Student: The target is the dinitrogenase iron-molybdenum cofactor biosynthesis domain-containing protein from a Deltaproteobacteria bacterium: MSKIAVPLFEDRVSPHFGTSRTMLLATVDHGAIQNEAIWEVGGNGPMEMARHLVSLGIQFLICGGIHRPYKDWLTRNGITVIENQKGKAKEVIRKWLQDRPSVVDPGPRNGKGEESGKRRKSIDEGRQKEIIR

The starting binder is a nanobody, numbered sequentially along its chain: QVQLAETGGGLVQPGGARTLSCAASESILSLEFIGWYRQAPGKPRELVAEIYSDGRTFYGDSLKGRFTISRDNAANTVNLQMNNLAPEDTALYYCNAGLLRNNYFREYWGQGTQVTVSS

This is the structural model for those sequences.
Amino acid sequence: MSKIAVPLFEDRVSPHFGTSRTMLLATVDHGAIQNEAIWEVGGNGPMEMARHLVSLGIQFLICGGIHRPYKDWLTRNGITVIENQKGKAKEVIRKWLQDRPSVVDPGPRNGKGEESGKRRKSIDEGRQKEIIR
Amino acid sequence: QVQLAETGGGLVQPGGARTLSCAASESILSLEFIGWYRQAPGKPRELVAEIYSDGRTFYGDSLKGRFTISRDNAANTVNLQMNNLAPEDTALYYCNAGLLRNNYFREYWGQGTQVTVSS
């Protein structure tokens, strides 16, 4: 079961990560969306959004444009960023699920350095949590 | 609807210490996060500290390790210990929290408590 976030503009992937007012939070399993929730973003900027994504246990961010420092920060904190996506958010999710080799992801450690995957232990000690219950 | 109430503000001498407390109308264990922002006059609101349900914490860049956030589960409060206070720490301090309920993740704010560090 994987946890996904998609910045929204109405029912579509937002063109820009940092300007979204809402975020789709979804869990996926067996190639399908199992649960979903809407996050009403608090408006304190893109770093607040990024911190919350990490702390909610998001594994994949499917987004449109994203400024490089936020993408890098998210990646260092174990979130795989799937950028430059457009269209209806749930259709983009379904297409992404069909194109993956597996719907099971063993972990969110998709950073550039393989030997550095535990550098965030002091911050990321919690287990991933179901964001939709 | 989460209600947040800040206490512990007031006047403090430079170099002094102060503890802010935030009481929540929901169990703090049910919140996804709870923490503190501050806003000085004419400046944007900035992160001070927040603590997540799994115990992870984040601190604002400008605090230089002087502030510590902690949960008191028995009192159902989140506390901000502030040490070595300086005039630039003068601000309105807001409690802030997030709750995931009924397929919505929403954020809530308290009214704020003033901390004034005399020059």

How does it sit on the target?

Tutor: Every structure and effect we discuss is a computed prediction, with no binding measurements behind it. The binder's CDR3 runs along a target strand, with Asn103 and Phe105 making backbone hydrogen bonds to target Ile38, and Phe105 to Glu40 as well. CDR1 and CDR2 face the target helix carrying Arg51, His52, Ser55 and Leu56. There, binder Glu50 forms a salt bridge with Arg51, which also meets Tyr37 and Leu47 of the nanobody framework.

Student: With that as the parent sequence, what does mutating phenylalanine 105 to valine do?

Tutor: The modelled interaction gets much weaker. In the parent, this CDR3 ring rests against target Trp39 and Leu56. The variant has no reliably predicted placement, so I can only infer that valine is too small to cover that hydrophobic patch.

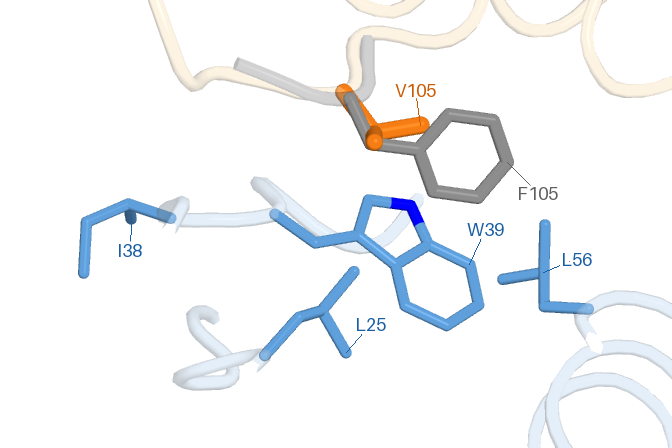
Phenylalanine 105 to valine, with the old side chain gray, the new one orange, and target Leu25, Ile38, Trp39 and Leu56 blue. These views use one predicted model apiece and draw its polar contacts as dashes; the discussion ignores those that don't recur across predictions.

Student: What about tyrosine 52 to leucine, in CDR2?

Tutor: The predicted effect is positive. Tyrosine touches target His52 and Ser55 and hydrogen bonds to the histidine, while leucine keeps only the Ser55 contact. The binder shifts, bringing its Phe33 against target Ser55 and Leu56, though its Tyr37 loses the hydrogen bond to Arg51. A smaller side chain may let the loops settle better on the helix. This variant becomes the parent sequence.

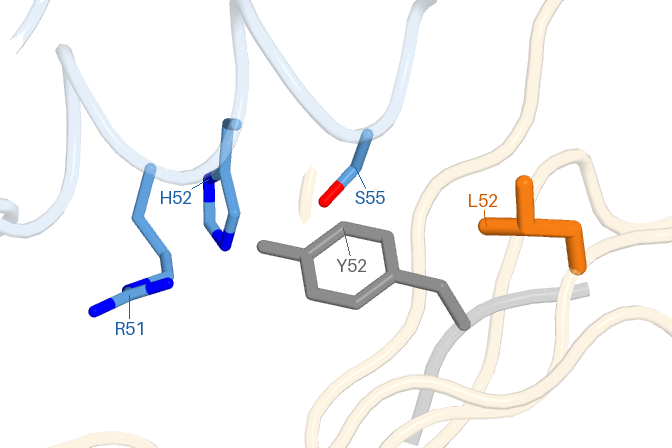
Tyrosine 52 to leucine, beside target Arg51, His52 and Ser55.

Student: And phenylalanine 105 to isoleucine?

Tutor: That has a large negative predicted effect. Isoleucine keeps the backbone hydrogen bonds and still meets target Trp39 and Leu56, but misses Leu25, which the ring reaches in this parent. The binder also moves, and its Phe33 leaves target Ser55 and Leu56. Hydrophobic character alone seems insufficient here.

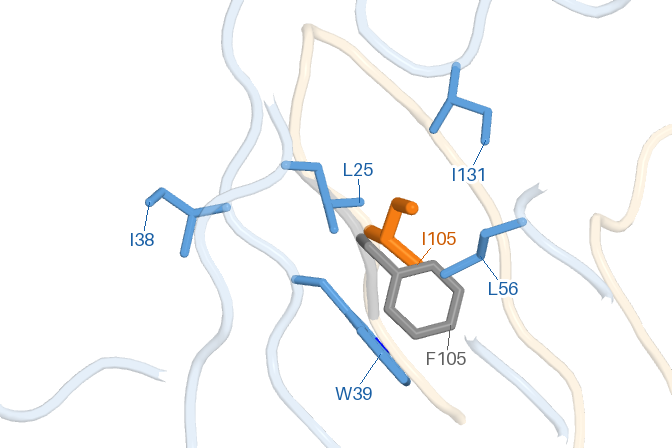
Phenylalanine 105 to isoleucine near target Leu25, Trp39 and Leu56, with the old binder laid onto the new pose.

Student: In CDR1, how does glutamate 32 to leucine fare?

Tutor: It makes the modelled interaction far weaker. Glutamate lies against target Leu56, so leucine might look like a natural partner, yet the variant cannot be placed with confidence. The position may need a polar group, though there are no new contacts to confirm that.

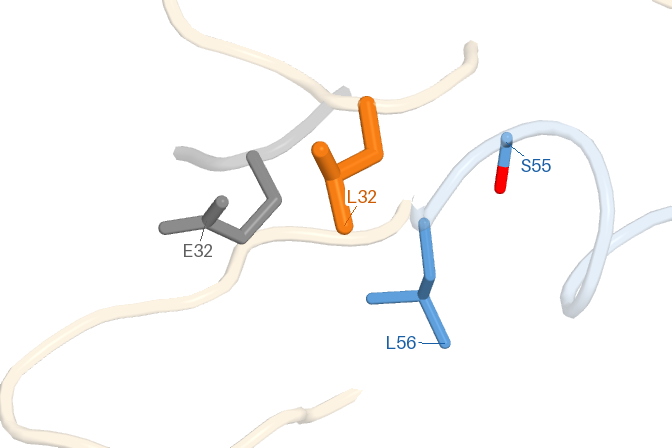
Glutamate 32 to leucine, with target Ser55 and Leu56.

Student: What happens with asparagine 103 to arginine?

Tutor: The predicted effect is about neutral. Either residue hydrogen bonds to target Ile38 through the CDR3 backbone, which probably makes the side chain less important. The pose shifts and binder Leu100 meets target Ile131, without clear benefit, so the parent keeps asparagine.

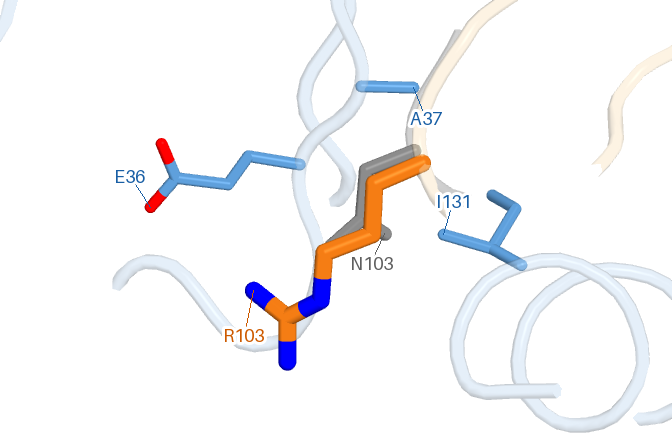
Asparagine 103 to arginine near target Glu36, Ala37 and Ile131, with the old binder overlaid on the new pose.

Student: What does glutamate 32 to asparagine do?

Tutor: The modelled interaction gets stronger. Instead of leaning on target Leu56, the residue now sits against Ser55 and hydrogen bonds to its backbone. A short, neutral amide can donate a hydrogen bond where a carboxylate or leucine's side chain cannot, which may explain the preference. As the pose adjusts, binder Tyr37 and Glu50 gain hydrogen bonds to target Arg51 and His52 respectively, while binder Arg45 loses a salt bridge to target Glu48. Asn32 joins Leu52 in the parent sequence.

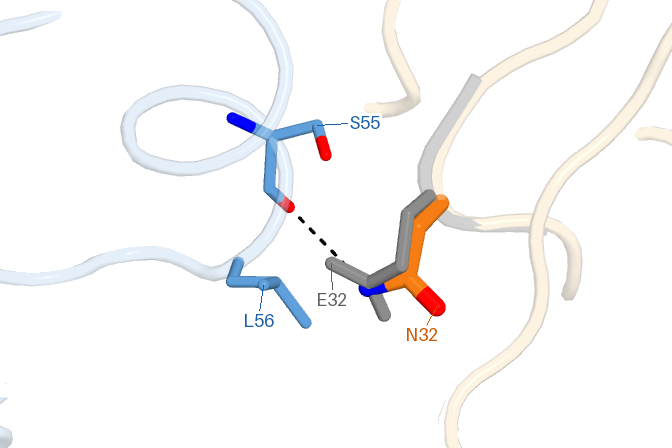
Glutamate 32 to asparagine beside target Ser55 and Leu56, with the old binder superimposed on the new pose.

Student: How about leucine 52 to histidine?

Tutor: Its predicted effect is positive, and the mutation is carried forward. Histidine touches target Val54 and Ser55, just as leucine does. With a shift in pose, binder Tyr37 gains a hydrogen bond to target Glu48, and binder Glu50 loses its bond to the target's own His52. A compact polar ring may suit this partly polar surface, but the contacts don't settle the reason.

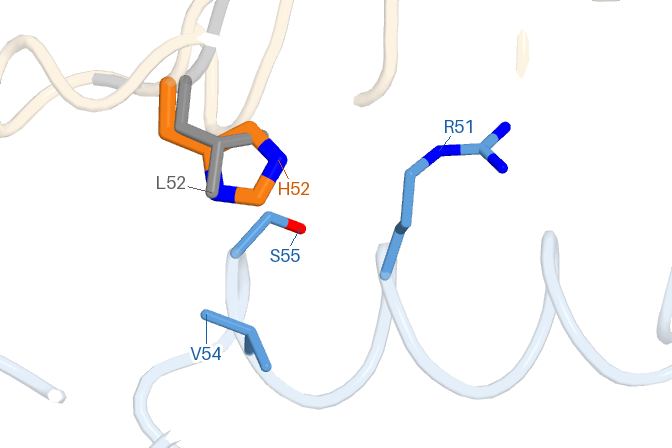
Leucine 52 to histidine, with target Arg51, Val54 and Ser55.

Student: On this parent, what comes of phenylalanine 105 to isoleucine?

Tutor: The modelled interaction again weakens sharply. Isoleucine touches target Leu25, Trp39 and Leu56, but loses the ring's contact with target His52. Binder positions 103 and 105 also lose their backbone hydrogen bonds to target Ile38, suggesting that the ring helps hold CDR3 along the strand. Reaching Leu25 is evidently not enough.

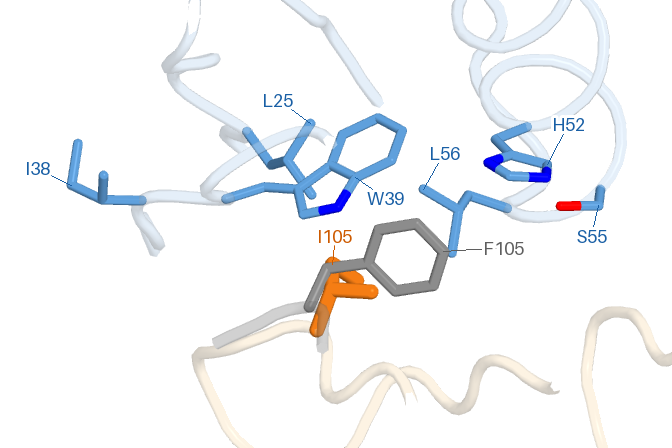
Phenylalanine 105 to isoleucine, among target Leu25, Ile38, Trp39, His52 and Leu56.

Student: What about phenylalanine 33 to aspartate, in CDR1?

Tutor: The predicted effect is strongly negative. The ring lies against target His52 and Ser55, and aspartate hydrogen bonds to both, but it no longer packs against the histidine. Binder Tyr37 also loses its bond to target Glu48. The new hydrogen bonds probably cannot repay the lost ring surface and the cost of taking a charge out of water.

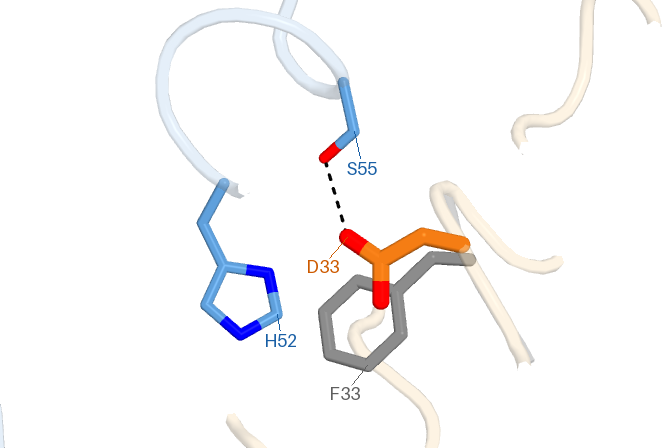
Phenylalanine 33 to aspartate, facing target His52 and Ser55.

Student: And phenylalanine 105 to leucine?

Tutor: A much weaker modelled interaction results. Leucine retains the backbone bond to target Ile38 and the contacts with Trp39 and Leu56, but misses target His52. The binder shifts, and its Asn32 comes away from target Ser55. With valine, isoleucine and leucine all falling short, the site appears to prefer a broad aromatic face.

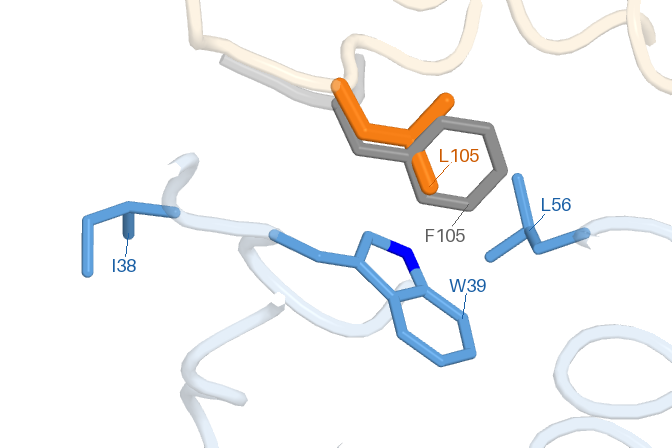
Phenylalanine 105 to leucine near target Ile38, Trp39 and Leu56, with the old binder laid onto the new pose.

Student: How does histidine 52 to valine compare with the parent?

Tutor: The modelled interaction gets weaker. Valine still touches target Ser55 but no longer Val54, which binder Phe58 picks up instead. Valine may be too short to span this part of the helix, whereas the original tyrosine may be too bulky.

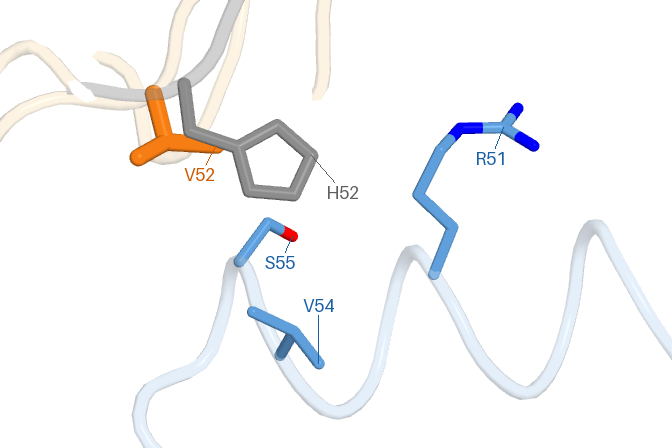
Histidine 52 to valine, next to target Arg51, Val54 and Ser55.

Student: In CDR3, what does leucine 100 to aspartate do?

Tutor: It has a large negative predicted effect. Leucine makes a hydrophobic contact with target Leu56, and with aspartate no dependable binding arrangement emerges. A charge is probably poorly tolerated beside that nonpolar surface.

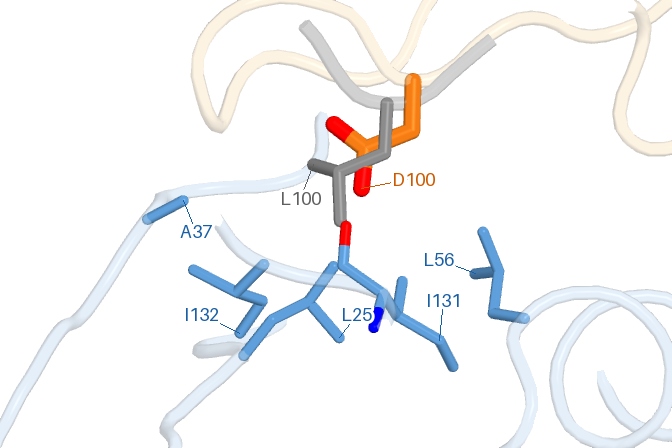
Leucine 100 to aspartate, with target Leu25, Ala37, Leu56, Ile131 and Ile132.

Student: What about phenylalanine 58 to tyrosine?

Tutor: The modelled interaction is essentially unchanged. Either ring at this CDR2 position rests against target Arg51 and Trp73, so the hydroxyl seems to be accommodated without adding much. Binder Glu50 gains packing against Arg51 and a hydrogen bond to target His52, with no net benefit. Phenylalanine stays.

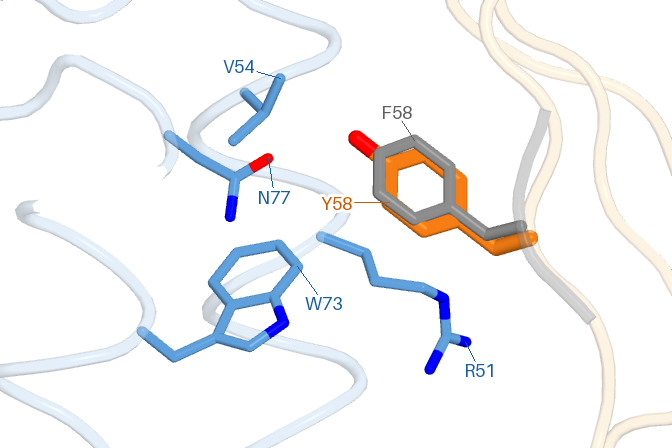
Phenylalanine 58 to tyrosine, beside target Arg51, Val54, Trp73 and Asn77.

Student: And glutamate 50 to leucine, also in CDR2?

Tutor: The predicted effect is heavily negative. Leucine cannot form glutamate's salt bridge with target Arg51, and the variant's position on the target becomes uncertain. Since binder side chains surround that arginine, it plausibly needs an opposite charge among them.

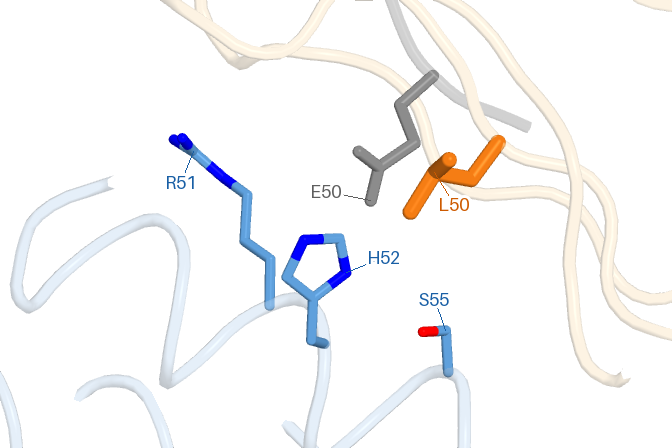
Glutamate 50 to leucine, near target Arg51, His52 and Ser55.

Student: What happens with phenylalanine 33 to leucine?

Tutor: The modelled interaction becomes far weaker. Leucine keeps the contact with target His52 but loses Ser55. The pose shifts, so that binder Glu107 gains a hydrogen bond to target Asn44 and leaves the like-charged Glu48, while binder Tyr37 loses its bond to Glu48. Together with the aspartate variant, this suggests that the ring's size and shape matter.

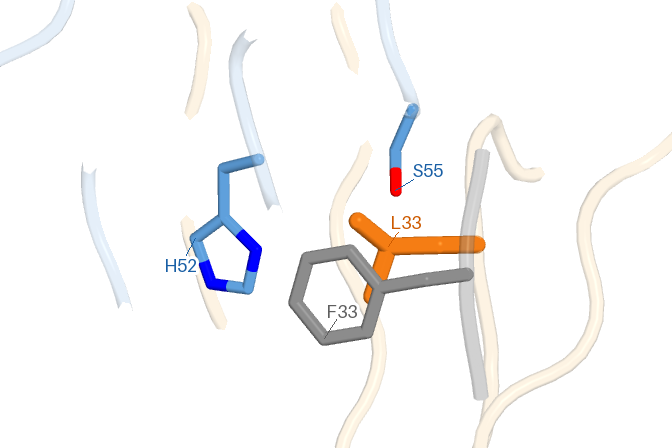
Phenylalanine 33 to leucine, with target His52 and Ser55.

Student: How about tyrosine 104 to phenylalanine?

Tutor: The predicted effect is roughly neutral, and the parent keeps tyrosine. Both CDR3 rings lie against target Ile38, so the hydroxyl looks dispensable. Binder Tyr37 loses its bond to target Glu48 here too, so that loss alone is unlikely to explain the large declines elsewhere.

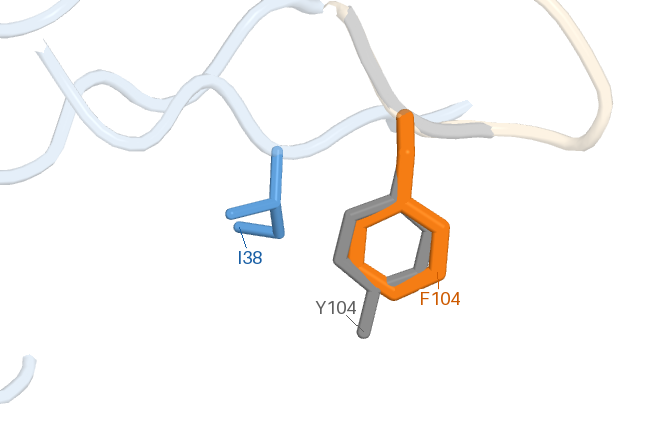
Tyrosine 104 to phenylalanine, beside target Ile38.

Student: What does leucine 100 to phenylalanine do?

Tutor: It greatly weakens the modelled interaction. The ring keeps the contact with target Leu56 and adds Leu25 and Ala37, while binder Tyr37 loses its bond to target Glu48. These contacts don't explain the decline. Crowding is possible, and touching more residues need not mean a better fit.

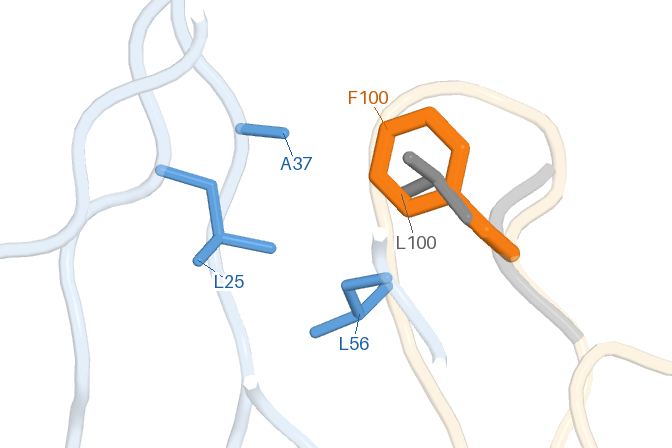
Leucine 100 to phenylalanine, among target Leu25, Ala37 and Leu56.

Student: And arginine 56 to histidine, in CDR2?

Tutor: The modelled interaction stays about the same. Arginine only grazes target Val54 and Asn77, while histidine, in a shifted pose, meets target Arg119 and Lys121. Neither arrangement seems to offer an advantage, and arginine is retained.

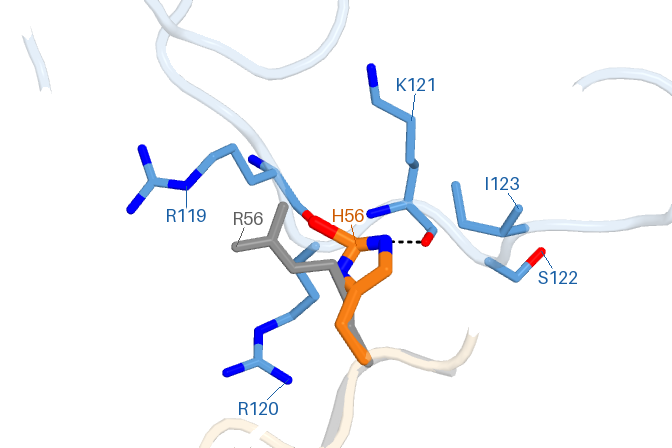
Arginine 56 to histidine near target Arg119 through Ile123, with the old binder overlaid on the new pose.

Student: Which design comes out best overall?

Tutor: The one combining glutamate 32 to asparagine with tyrosine 52 to histidine, reached by way of leucine. Its modelled interaction is much stronger than the starting design's, and its interface is predicted with confidence.

Its sequence is: QVQLAETGGGLVQPGGARTLSCAASESILSLNFIGWYRQAPGKPRELVAEIHSDGRTFYGDSLKGRFTISRDNAANTVNLQMNNLAPEDTALYYCNAGLLRNNYFREYWGQGTQVTVSS

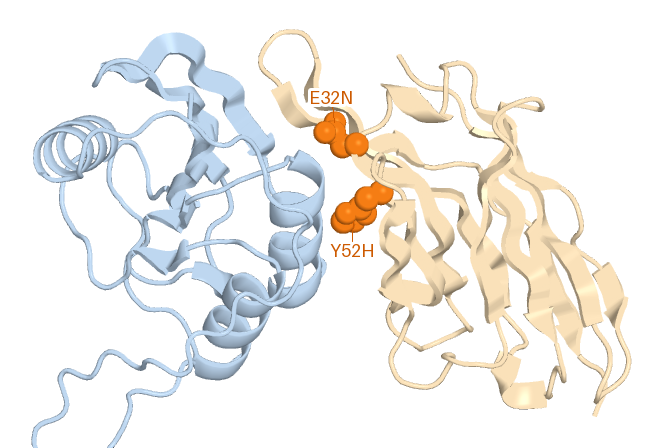
The whole final complex, with the target pale blue, the binder pale orange, and the side chains that differ from the start as orange spheres.

Student: So what does this target want from a binder?

Tutor: The predictions favor a CDR3 that pairs its backbone with target Ile38, places aromatic Phe105 against target Trp39, His52 and Leu56, and sets a medium hydrophobic side chain, Leu100, beside Leu56. On the helix, they favor the ring of binder Phe33 over target His52 and Ser55, and acidic binder Glu50 opposite target Arg51. The predicted gains come from a small polar amide at binder position 32, bonding to the backbone of target Ser55, and a compact histidine ring at binder position 52.

Binder positions 56, 58, 103 and 104 each tolerate the one replacement tried. The predictions argue against exchanging the rings at binder positions 33 and 105 for aliphatic side chains, putting aspartate at 33 or 100, enlarging 100 to phenylalanine, shrinking 52 to valine, or placing leucine at 32 or 50.